# Teaching a Nanobody to Hold a Sigma-70 Region 4 Domain

The target is the RNA polymerase sigma-70 region 4 domain-containing protein from Bacillaceae.

Target sequence: MVQGTMSAFEYFVKQLDYQVQTLEMILSMKEEGKSVEEISEFVGVSPTEVNKARPKHLEVAKEDLNRYQRRLKRGL

Starting design, a nanobody numbered sequentially from its first residue: EVQLVESGGGVVQPGGSLRLSCAASGSVRSDNKRAWYRQAPGKQRELVALIISSGKSYSADSVKGRFTISRVNAKDTVYLQMNSLRPEDTALYYCYMAQKERGIHINYWGQGTLVTVSS

A model of the two together, with the target as the first chain:
């Protein structure tokens, strides 16, 4: 039995999850009025990425993540 | 790959304190970002606190002054010190780690530890 190695699709899904959480962090801090500089430093993204983030982007990313997570569970 | 194990949740009275722990094991890299999230029933998951590899930290306005995130890198462990707890802090608390592996960023989540603040 081959053990312990994440498939390419599993890595892809985890990367989508990272994108979702990055957007959530950005948007949470923006809602609290944190500066672009503070958000950029803590989240680890460029000021441009901070400025471009919108709630709709998070919503779409969550839908994509959910779709691919269901596919992963079914055993690609 | 990395596993995150949370502990320290429980039932506490308003005004009380709890300390949550999250130990990371496996292929933990030095430049990782750690955080605590929480999710109350019927609500969206929200960021509570974040600590970056330098040790610099952020706490959400809703918990600022009451909750403190910290890390001990030699143990690959982060903590959430929760003081002056209120009923609205009742939630499932998740630890989170992000690190770069093979050129891409990967998230890891703990199982969640329940904190109940009885009123």
């Amino acid at each position: 039995m081959v053990q312990g190695t994440m498939s390419a699709f599993e890595y892809f899904v985890k990367q989508l999850d990272y994108q979702v959480q990055t957007l959530e962090m950005i948007l949470s801090m923006k809602e609290e009025g944190k500066s672009v500089e503070e958000i950029s430093e803590f989240v680890g993204v460029s000021p441009t990425e901070v400025n471009k983030a919108r709630p709709k982007h998070l919503e779409v990313a969550k839908e994509d993540l959910n779709r691919y997570q269901r596919r992963l569970k079914r055993g690609l | 790959e990395v596993q995150l194990v949370e502990s320290g949740g429980g039932v506490v009275q308003p005004g009380g304190s709890l300390r949550l722990s999250c130990a990371a094991s496996g292929s933990v890299r030095s430049d990782n970002k750690r955080a605590w999230y929480r999710q109350a029933p019927g609500k969206q998951r929200e960021l509570v606190a974040l600590i970056i590899s330098s040790g610099k930290s952020y706490s959400a306005d809703s918990v600022k002054g009451r909750f403190t995130i910290s890390r001990v890198n030699a143990k690959d462990t982060v903590y959430l010190q929760m003081n002056s707890l209120r009923p609205e802090d009742t939630a499932l608390y998740y630890c989170y780690m992000a690190q770069k592996e093979r050129g891409i960023h990967i998230n890891y989540w703990g199982q969640g530890t329940l904190v109940t603040v009885s009123s």

Everything here about structure and binding is a computed estimate, and only experiments could confirm it.

## Trial 1: H105V

The first change was H105V, in the binder's CDR3. The H105V variant's affinity probably sank below the running best, which at this point was the starting design. H105 had packed against the target's Y18, and V105 still did. Valine is smaller and has no aromatic ring, so it may have covered that tyrosine less well. Elsewhere, the binder's K56 lost its packing on the target's E41, and R102 lost its packing on Y11. The starting design stayed in place.

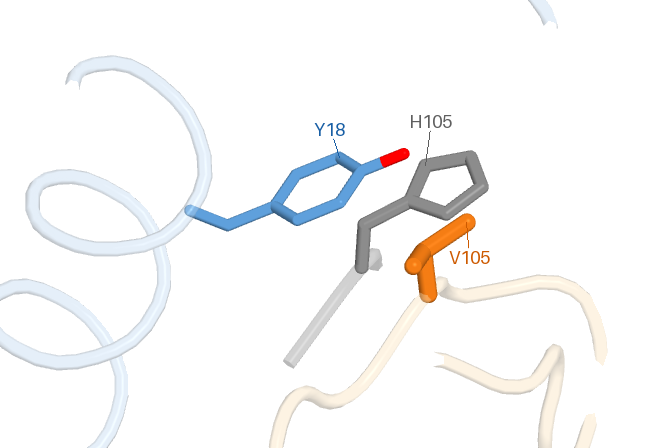
Close-up of H105V beside the target's Y18, with the old side chain in gray, the new one in orange and the target's residues in blue. Only one of the repeated predictions is pictured each time, with dashes for its possible hydrogen bonds; the description keeps to bonds found in a majority of the models.

## Trial 2: I106K

Next came I106K, one position further along CDR3. In the I106K variant, recognition of the target was predicted to be improved over the running best. The local contacts don't explain it: I106 had packed on the target's Y11 and K14, while K106 only grazed Y11. The gains lay elsewhere. The binder's Y37 now packed on the target's Q21, and L47 packed on M25 and made a hydrogen bond from its backbone to E24. Those framework contacts may have outweighed what was lost at the loop. I106K was carried forward.

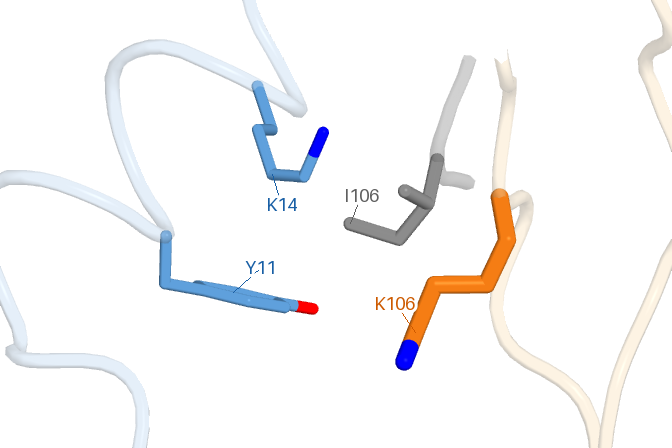
Close-up of I106K with the target's Y11 and K14.

## Trial 3: S57T

The third change was S57T, in CDR2. Against the target, the S57T variant was predicted to perform worse than the running best. Both serine and threonine made only slight contact with the target's F42, so the position itself tells us little. Nearby, though, two hydrogen bonds to the target's E32 disappeared, one from the binder's Y58 and one from the backbone of D61. The slightly bulkier threonine may have disturbed its neighbors. The running best kept S57.

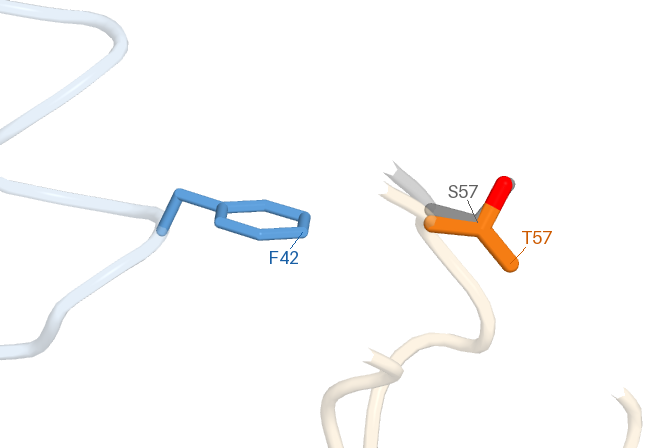
Close-up of S57T with the target's F42.

## Trial 4: N107A

This trial tested N107A, near the end of CDR3. The N107A variant's affinity probably sank below the running best. N107 had formed a hydrogen bond with the target's D17 and packed on Y18. A107 packed on both residues and made a backbone-to-backbone hydrogen bond with K14, but alanine has no polar side chain with which to keep the bond to D17. That loss is a plausible reason for the decline, though the binder's H105 also lost its hydrogen bond to Y18. N107 stayed.

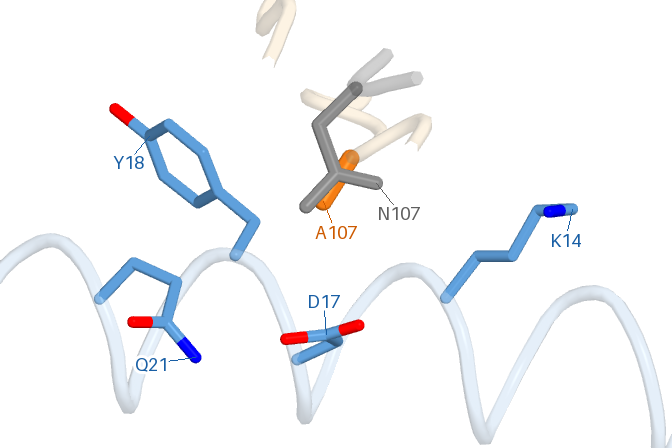
Close-up of N107A with the target's K14, D17, Y18 and Q21.

## Trial 5: I104V

The change here was I104V, also in CDR3. In the I104V variant, recognition of the target was predicted to be about equal to that of the running best. Isoleucine had touched the target's Y11 and Q15 only lightly, and valine did the same. Both side chains are hydrophobic and similar in size, which probably explains why so little changed, even though the binder's Y58 lost its hydrogen bond to E32. With no gain to carry forward, I104 remained.

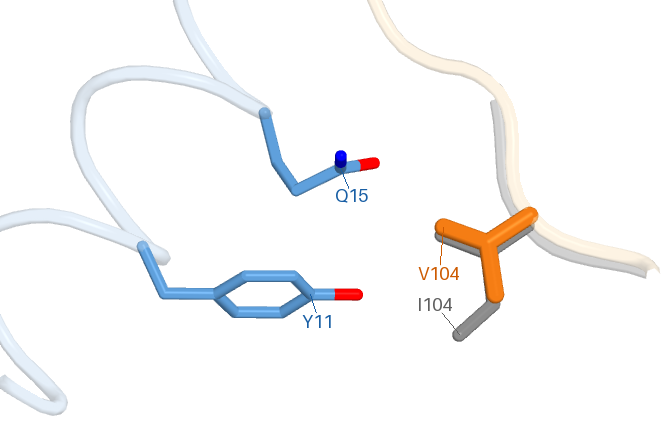
Close-up of I104V with the target's Y11 and Q15.

## Trial 6: Y96F

Y96F removed a single hydroxyl group from a CDR3 tyrosine. Against the target, the Y96F variant was predicted to perform far worse than the running best. Y96 had packed on the target's Q21 and M25. For the variant, the model gave no dependable placement, so its new contacts can't be read. Phenylalanine keeps the ring, and the tyrosine had shown no hydrogen bond to the target, so the listed contacts don't explain the size of the drop. The hydroxyl seems to matter in some way they don't show. Y96 was kept.

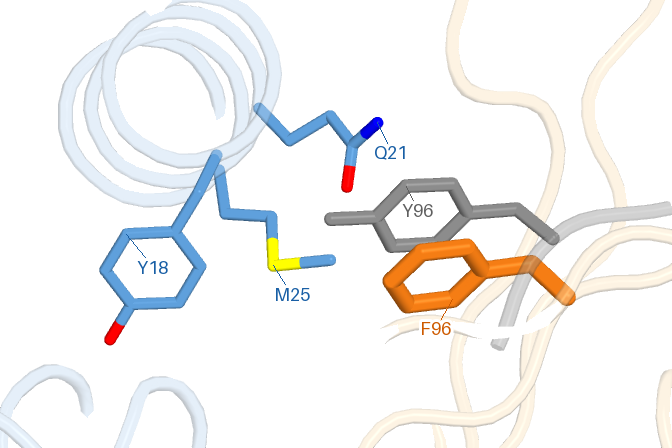
Close-up of Y96F with the target's Y18, Q21 and M25.

## Trial 7: K33P, L50F, S59A

Three changes came together: K33P in CDR1, with L50F and S59A in CDR2. The K33P, L50F, S59A variant's affinity probably sank far below the running best. K33 had packed on the target's V43 and made a hydrogen bond to its backbone, L50 had packed on M25 and F42, and S59 had only brushed E32. Proline cannot replace lysine's hydrogen bond, and phenylalanine is bulkier than leucine, so either could have hurt. With no reliable pose and three changes at once, the blame can't be assigned. None was adopted.

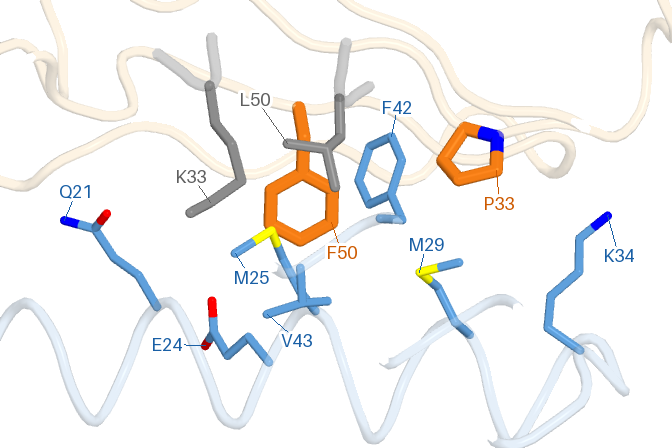
Close-up of L50F and K33P with the target's Q21, E24, M25, M29, K34, F42 and V43.

## Trial 8: R29S, R102G, K106L

Another trio followed: R29S in CDR1, with R102G and K106L in CDR3. In the R29S, R102G, K106L variant, recognition of the target was predicted to be about equal to that of the running best. Neither arginine had been in steady contact with the target, and nor were their replacements. L106 did pack on the target's Y11, where K106 had only grazed it. Against that, the binder's L47 lost its backbone hydrogen bond to E24. Gains and losses may simply have canceled out. The running best stood.

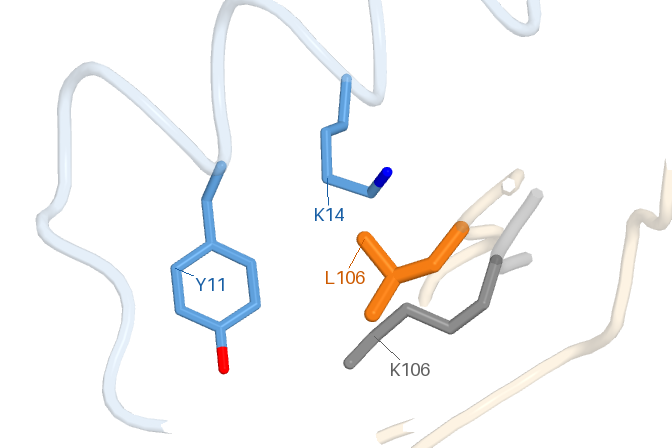
Close-up of K106L with the target's Y11 and K14.

## Trial 9: K33N

K33N returned to CDR1 with a single change. Against the target, the K33N variant was predicted to perform far worse than the running best. K33 had supplied a hydrogen bond to the backbone of the target's V43, along with packing on that residue. Asparagine is polar but shorter, and may not have reached far enough to do either job. The model offered no trustworthy pose to check this against. K33 stayed for now.

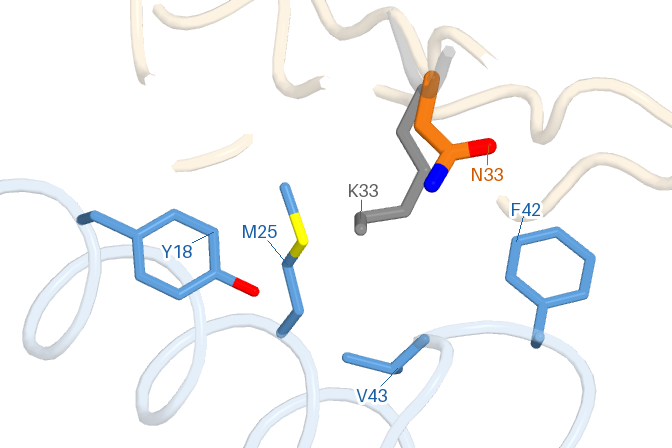
Close-up of K33N, with the variant laid onto the earlier design's pose, near the target's Y18, M25, F42 and V43.

## Trial 10: Y58V

Y58V changed a CDR2 tyrosine with a great deal to do. The Y58V variant's affinity probably sank far below the running best. Y58 had made hydrogen bonds to the target's S28 and E32 and packed on S28, M29, E32 and F42. Valine has neither an aromatic ring nor a polar group, so it could not have replaced that mixture. No confident placement emerged for the variant, and Y58 was retained.

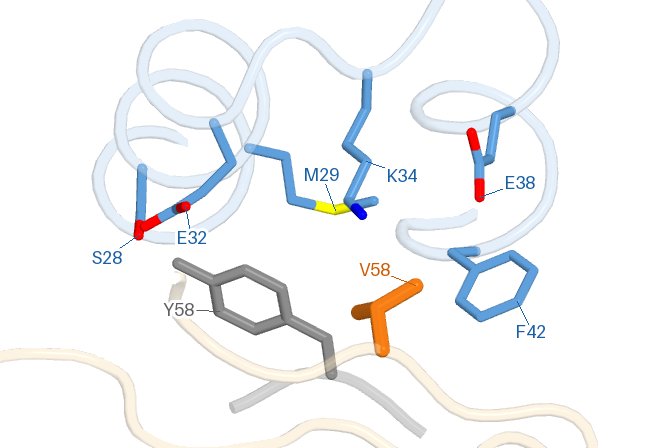
Close-up of Y58V with the target's S28, M29, E32, K34, E38 and F42.

## Trial 11: L50S, Y96F, I104N

This trial combined L50S in CDR2 with Y96F and I104N in CDR3. In the L50S, Y96F, I104N variant, recognition of the target was predicted to be much poorer than in the running best. L50 had packed on the target's M25 and F42, Y96 on Q21 and M25, and I104 had lightly touched Y11 and Q15. Y96F had already proved very costly alone, so it may account for much of the fall. What the two polar replacements added can't be separated out, and the pose was unreliable. Nothing was carried forward.

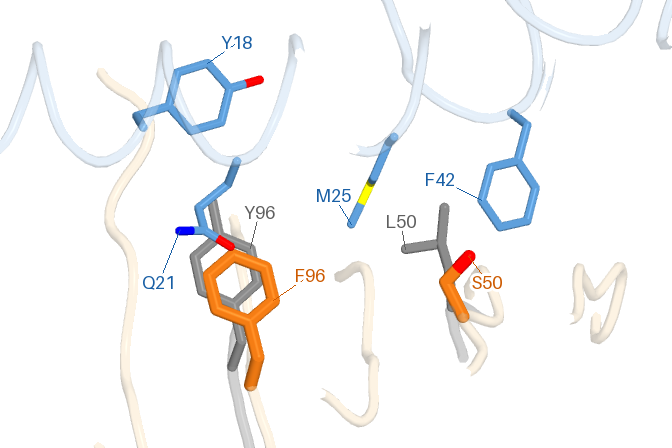
Close-up of Y96F and L50S with the target's Y18, Q21, M25 and F42.

## Trial 12: N107Q

N107Q kept the amide group but lengthened the side chain. Against the target, the N107Q variant was predicted to perform far worse than the running best. N107 had held its hydrogen bond to the target's D17 and its packing on Y18. Glutamine has the same chemistry on a longer arm, so the extra length may not have fitted here. That would agree with the smaller alanine having been less damaging, but without a dependable pose it remains a guess. N107 stayed.

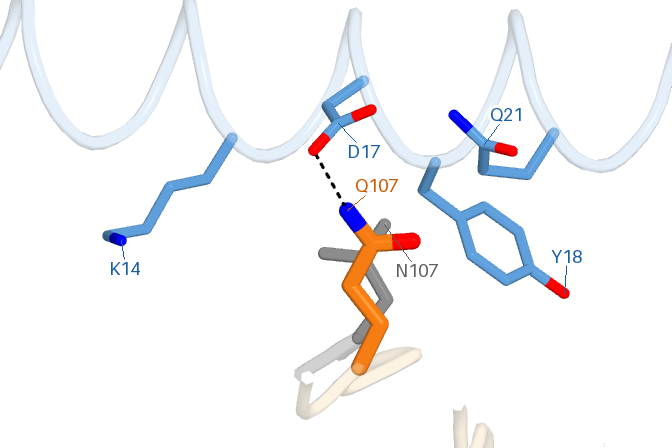
Close-up of N107Q with the target's K14, D17, Y18 and Q21.

## Trial 13: A35V, I52T, Y58F

Three changes were made here: A35V in CDR1, with I52T and Y58F in CDR2. The A35V, I52T, Y58F variant's affinity probably sank far below the running best. A35 had barely met the target's M25, I52 had packed on F42, and Y58 had bonded to S28 and E32. Phenylalanine keeps tyrosine's ring but cannot make its hydrogen bonds, which may have contributed. The trial can't isolate that effect, and the model settled on no clear pose. The running best was unchanged.

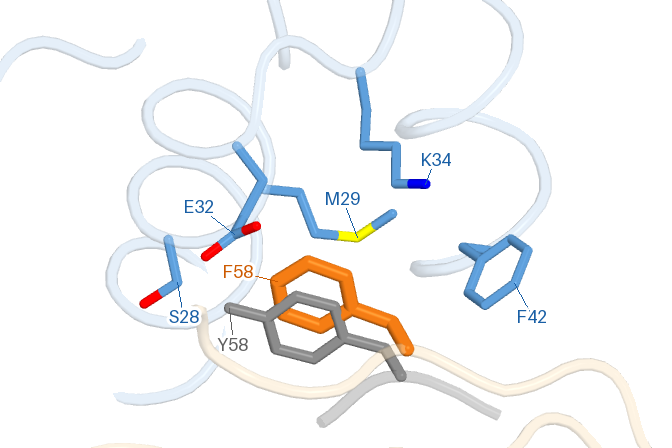
Close-up of Y58F with the target's S28, M29, E32, K34 and F42.

## Trial 14: K33L, S57T, K106V

This set joined K33L in CDR1, S57T in CDR2 and K106V in CDR3. In the K33L, S57T, K106V variant, recognition of the target was predicted to be improved over the running best. L33 gave up lysine's hydrogen bond to V43 and only lightly touched the target's M25 and F42. T57 still merely skimmed F42, while V106 packed on Y11 and K14. The binder's K56 also packed on E41, and E101 gained a hydrogen bond to Y11. More hydrophobic contact may have helped, but the credit can't be divided, and S57T alone had looked unfavorable. All three changes were carried forward.

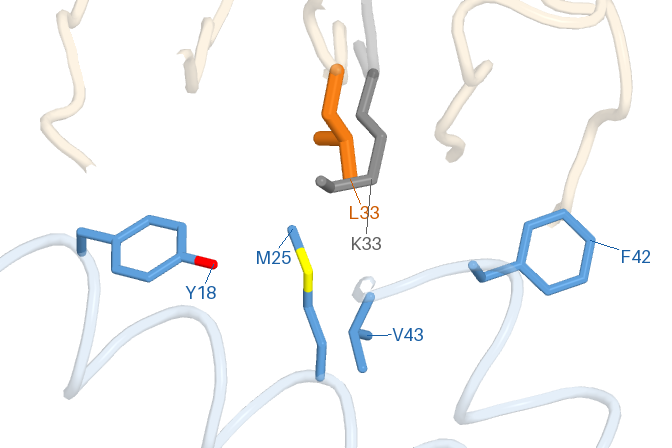
Close-up of K33L with the target's Y18, M25, F42 and V43.

## Trial 15: I52R, Y58G, Y96F

The next trio was I52R and Y58G in CDR2, with Y96F in CDR3. Against the target, the I52R, Y58G, Y96F variant was predicted to perform far worse than the running best. I52 had packed on the target's F42, Y58 had packed on M29, K34 and F42 while bonding to E32, and Y96 had packed on Q21 and M25. Glycine has no side chain to do Y58's work, and Y96F had failed before. Arginine's share is unknown, and no firm pose was available. None of the three was kept.

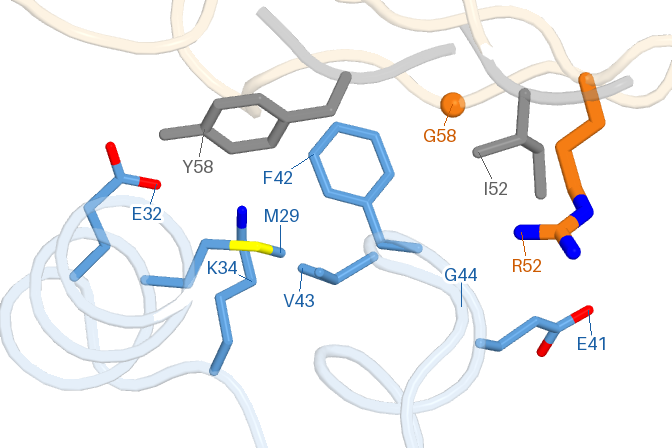
Close-up of I52R and Y58G with the target's M29, E32, K34, E41, F42, V43 and G44.

## Trial 16: Y58H

Y58H was a single change in CDR2. The Y58H variant's affinity probably rose above the running best. H58 made hydrogen bonds to the target's S28 and E32 and packed on S28, M29, E32 and K34, giving up Y58's contact with F42. Histidine is both aromatic and polar, which may suit this mixed patch. Around it, the binder's L33 now packed on M25, and D61 no longer sat close to the like-charged E32. Y58H was carried forward.

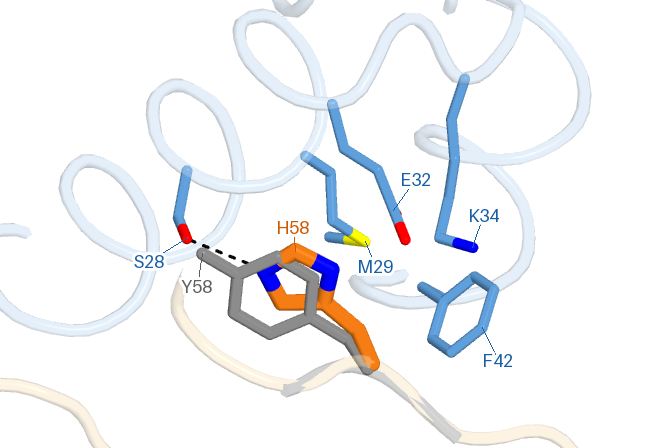
Close-up of Y58H, with the old binder laid onto the new pose, near the target's S28, M29, E32, K34 and F42.

## Trial 17: L33V

L33V shortened the hydrophobic side chain in CDR1. In the L33V variant, recognition of the target was predicted to be much poorer than in the running best. L33 had packed on the target's M25, whereas V33 made no steady contact with the target at all. Valine is shorter, so it may not have reached. The binder's Y37 also lost its packing on Q21 and M25, and D61 was again close to E32. L33 stayed.

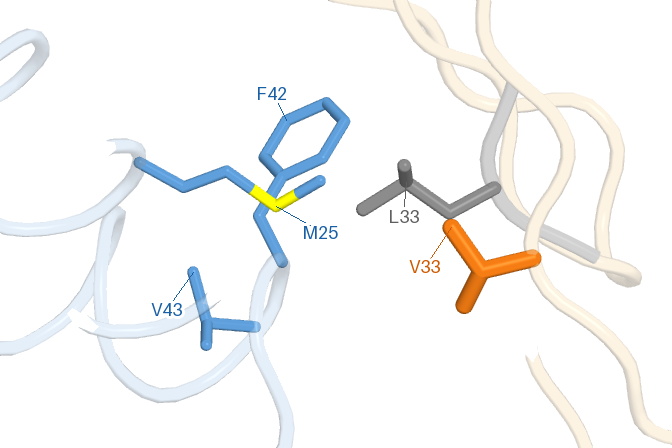
Close-up of L33V with the target's M25, F42 and V43.

## The overall best

The best design was the one reached with Y58H. It differed from the start by K33L, S57T, Y58H and I106V, and was predicted to bind far better than the starting design.

Final design: EVQLVESGGGVVQPGGSLRLSCAASGSVRSDNLRAWYRQAPGKQRELVALIISSGKTHSADSVKGRFTISRVNAKDTVYLQMNSLRPEDTALYYCYMAQKERGIHVNYWGQGTLVTVSS

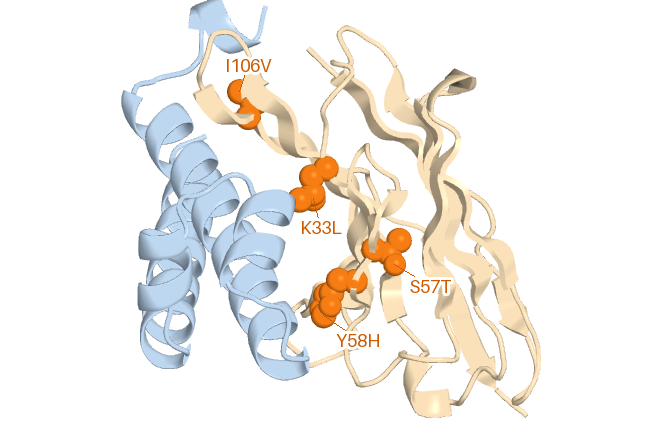
The whole final complex, with the target in pale blue, the binder in pale orange, and the side chains that differ from the start shown as orange spheres.

## What this target wants from a binder

The predictions favor a hydrophobic center flanked by polar contacts. At the center, the target's M25 and F42 meet the binder's L33, L50 and I52. Position 33 seems to need reach: lysine served early, leucine came in with a better set, and asparagine and valine were each very costly alone. L50 and I52 look worth keeping, although they were changed only in company.

Position 58 favors an aromatic side chain that can also form hydrogen bonds with S28 and E32. Histidine was predicted to beat tyrosine, while valine failed badly. Position 96 favors tyrosine beside Q21 and M25, and even phenylalanine was a large step down. Position 107 favors asparagine facing D17 and Y18, since alanine was worse and glutamine much worse. At position 105, histidine looked better than valine against Y18.

The rim is more forgiving. Position 104 accepted isoleucine or valine about equally, and position 106 tolerated several side chains. Threonine at 57 remains unresolved, having looked worse alone yet arrived in a better set.

The target's acidic residues also suit positive charge: in the final model, the binder's K56 pairs with E41 and K64 with E32. Neither lysine was tested by a change, so that advice rests on the modelled contacts alone. What to avoid, on these predictions, is shortening position 33, stripping the polar group from 58 or 96, or lengthening 107.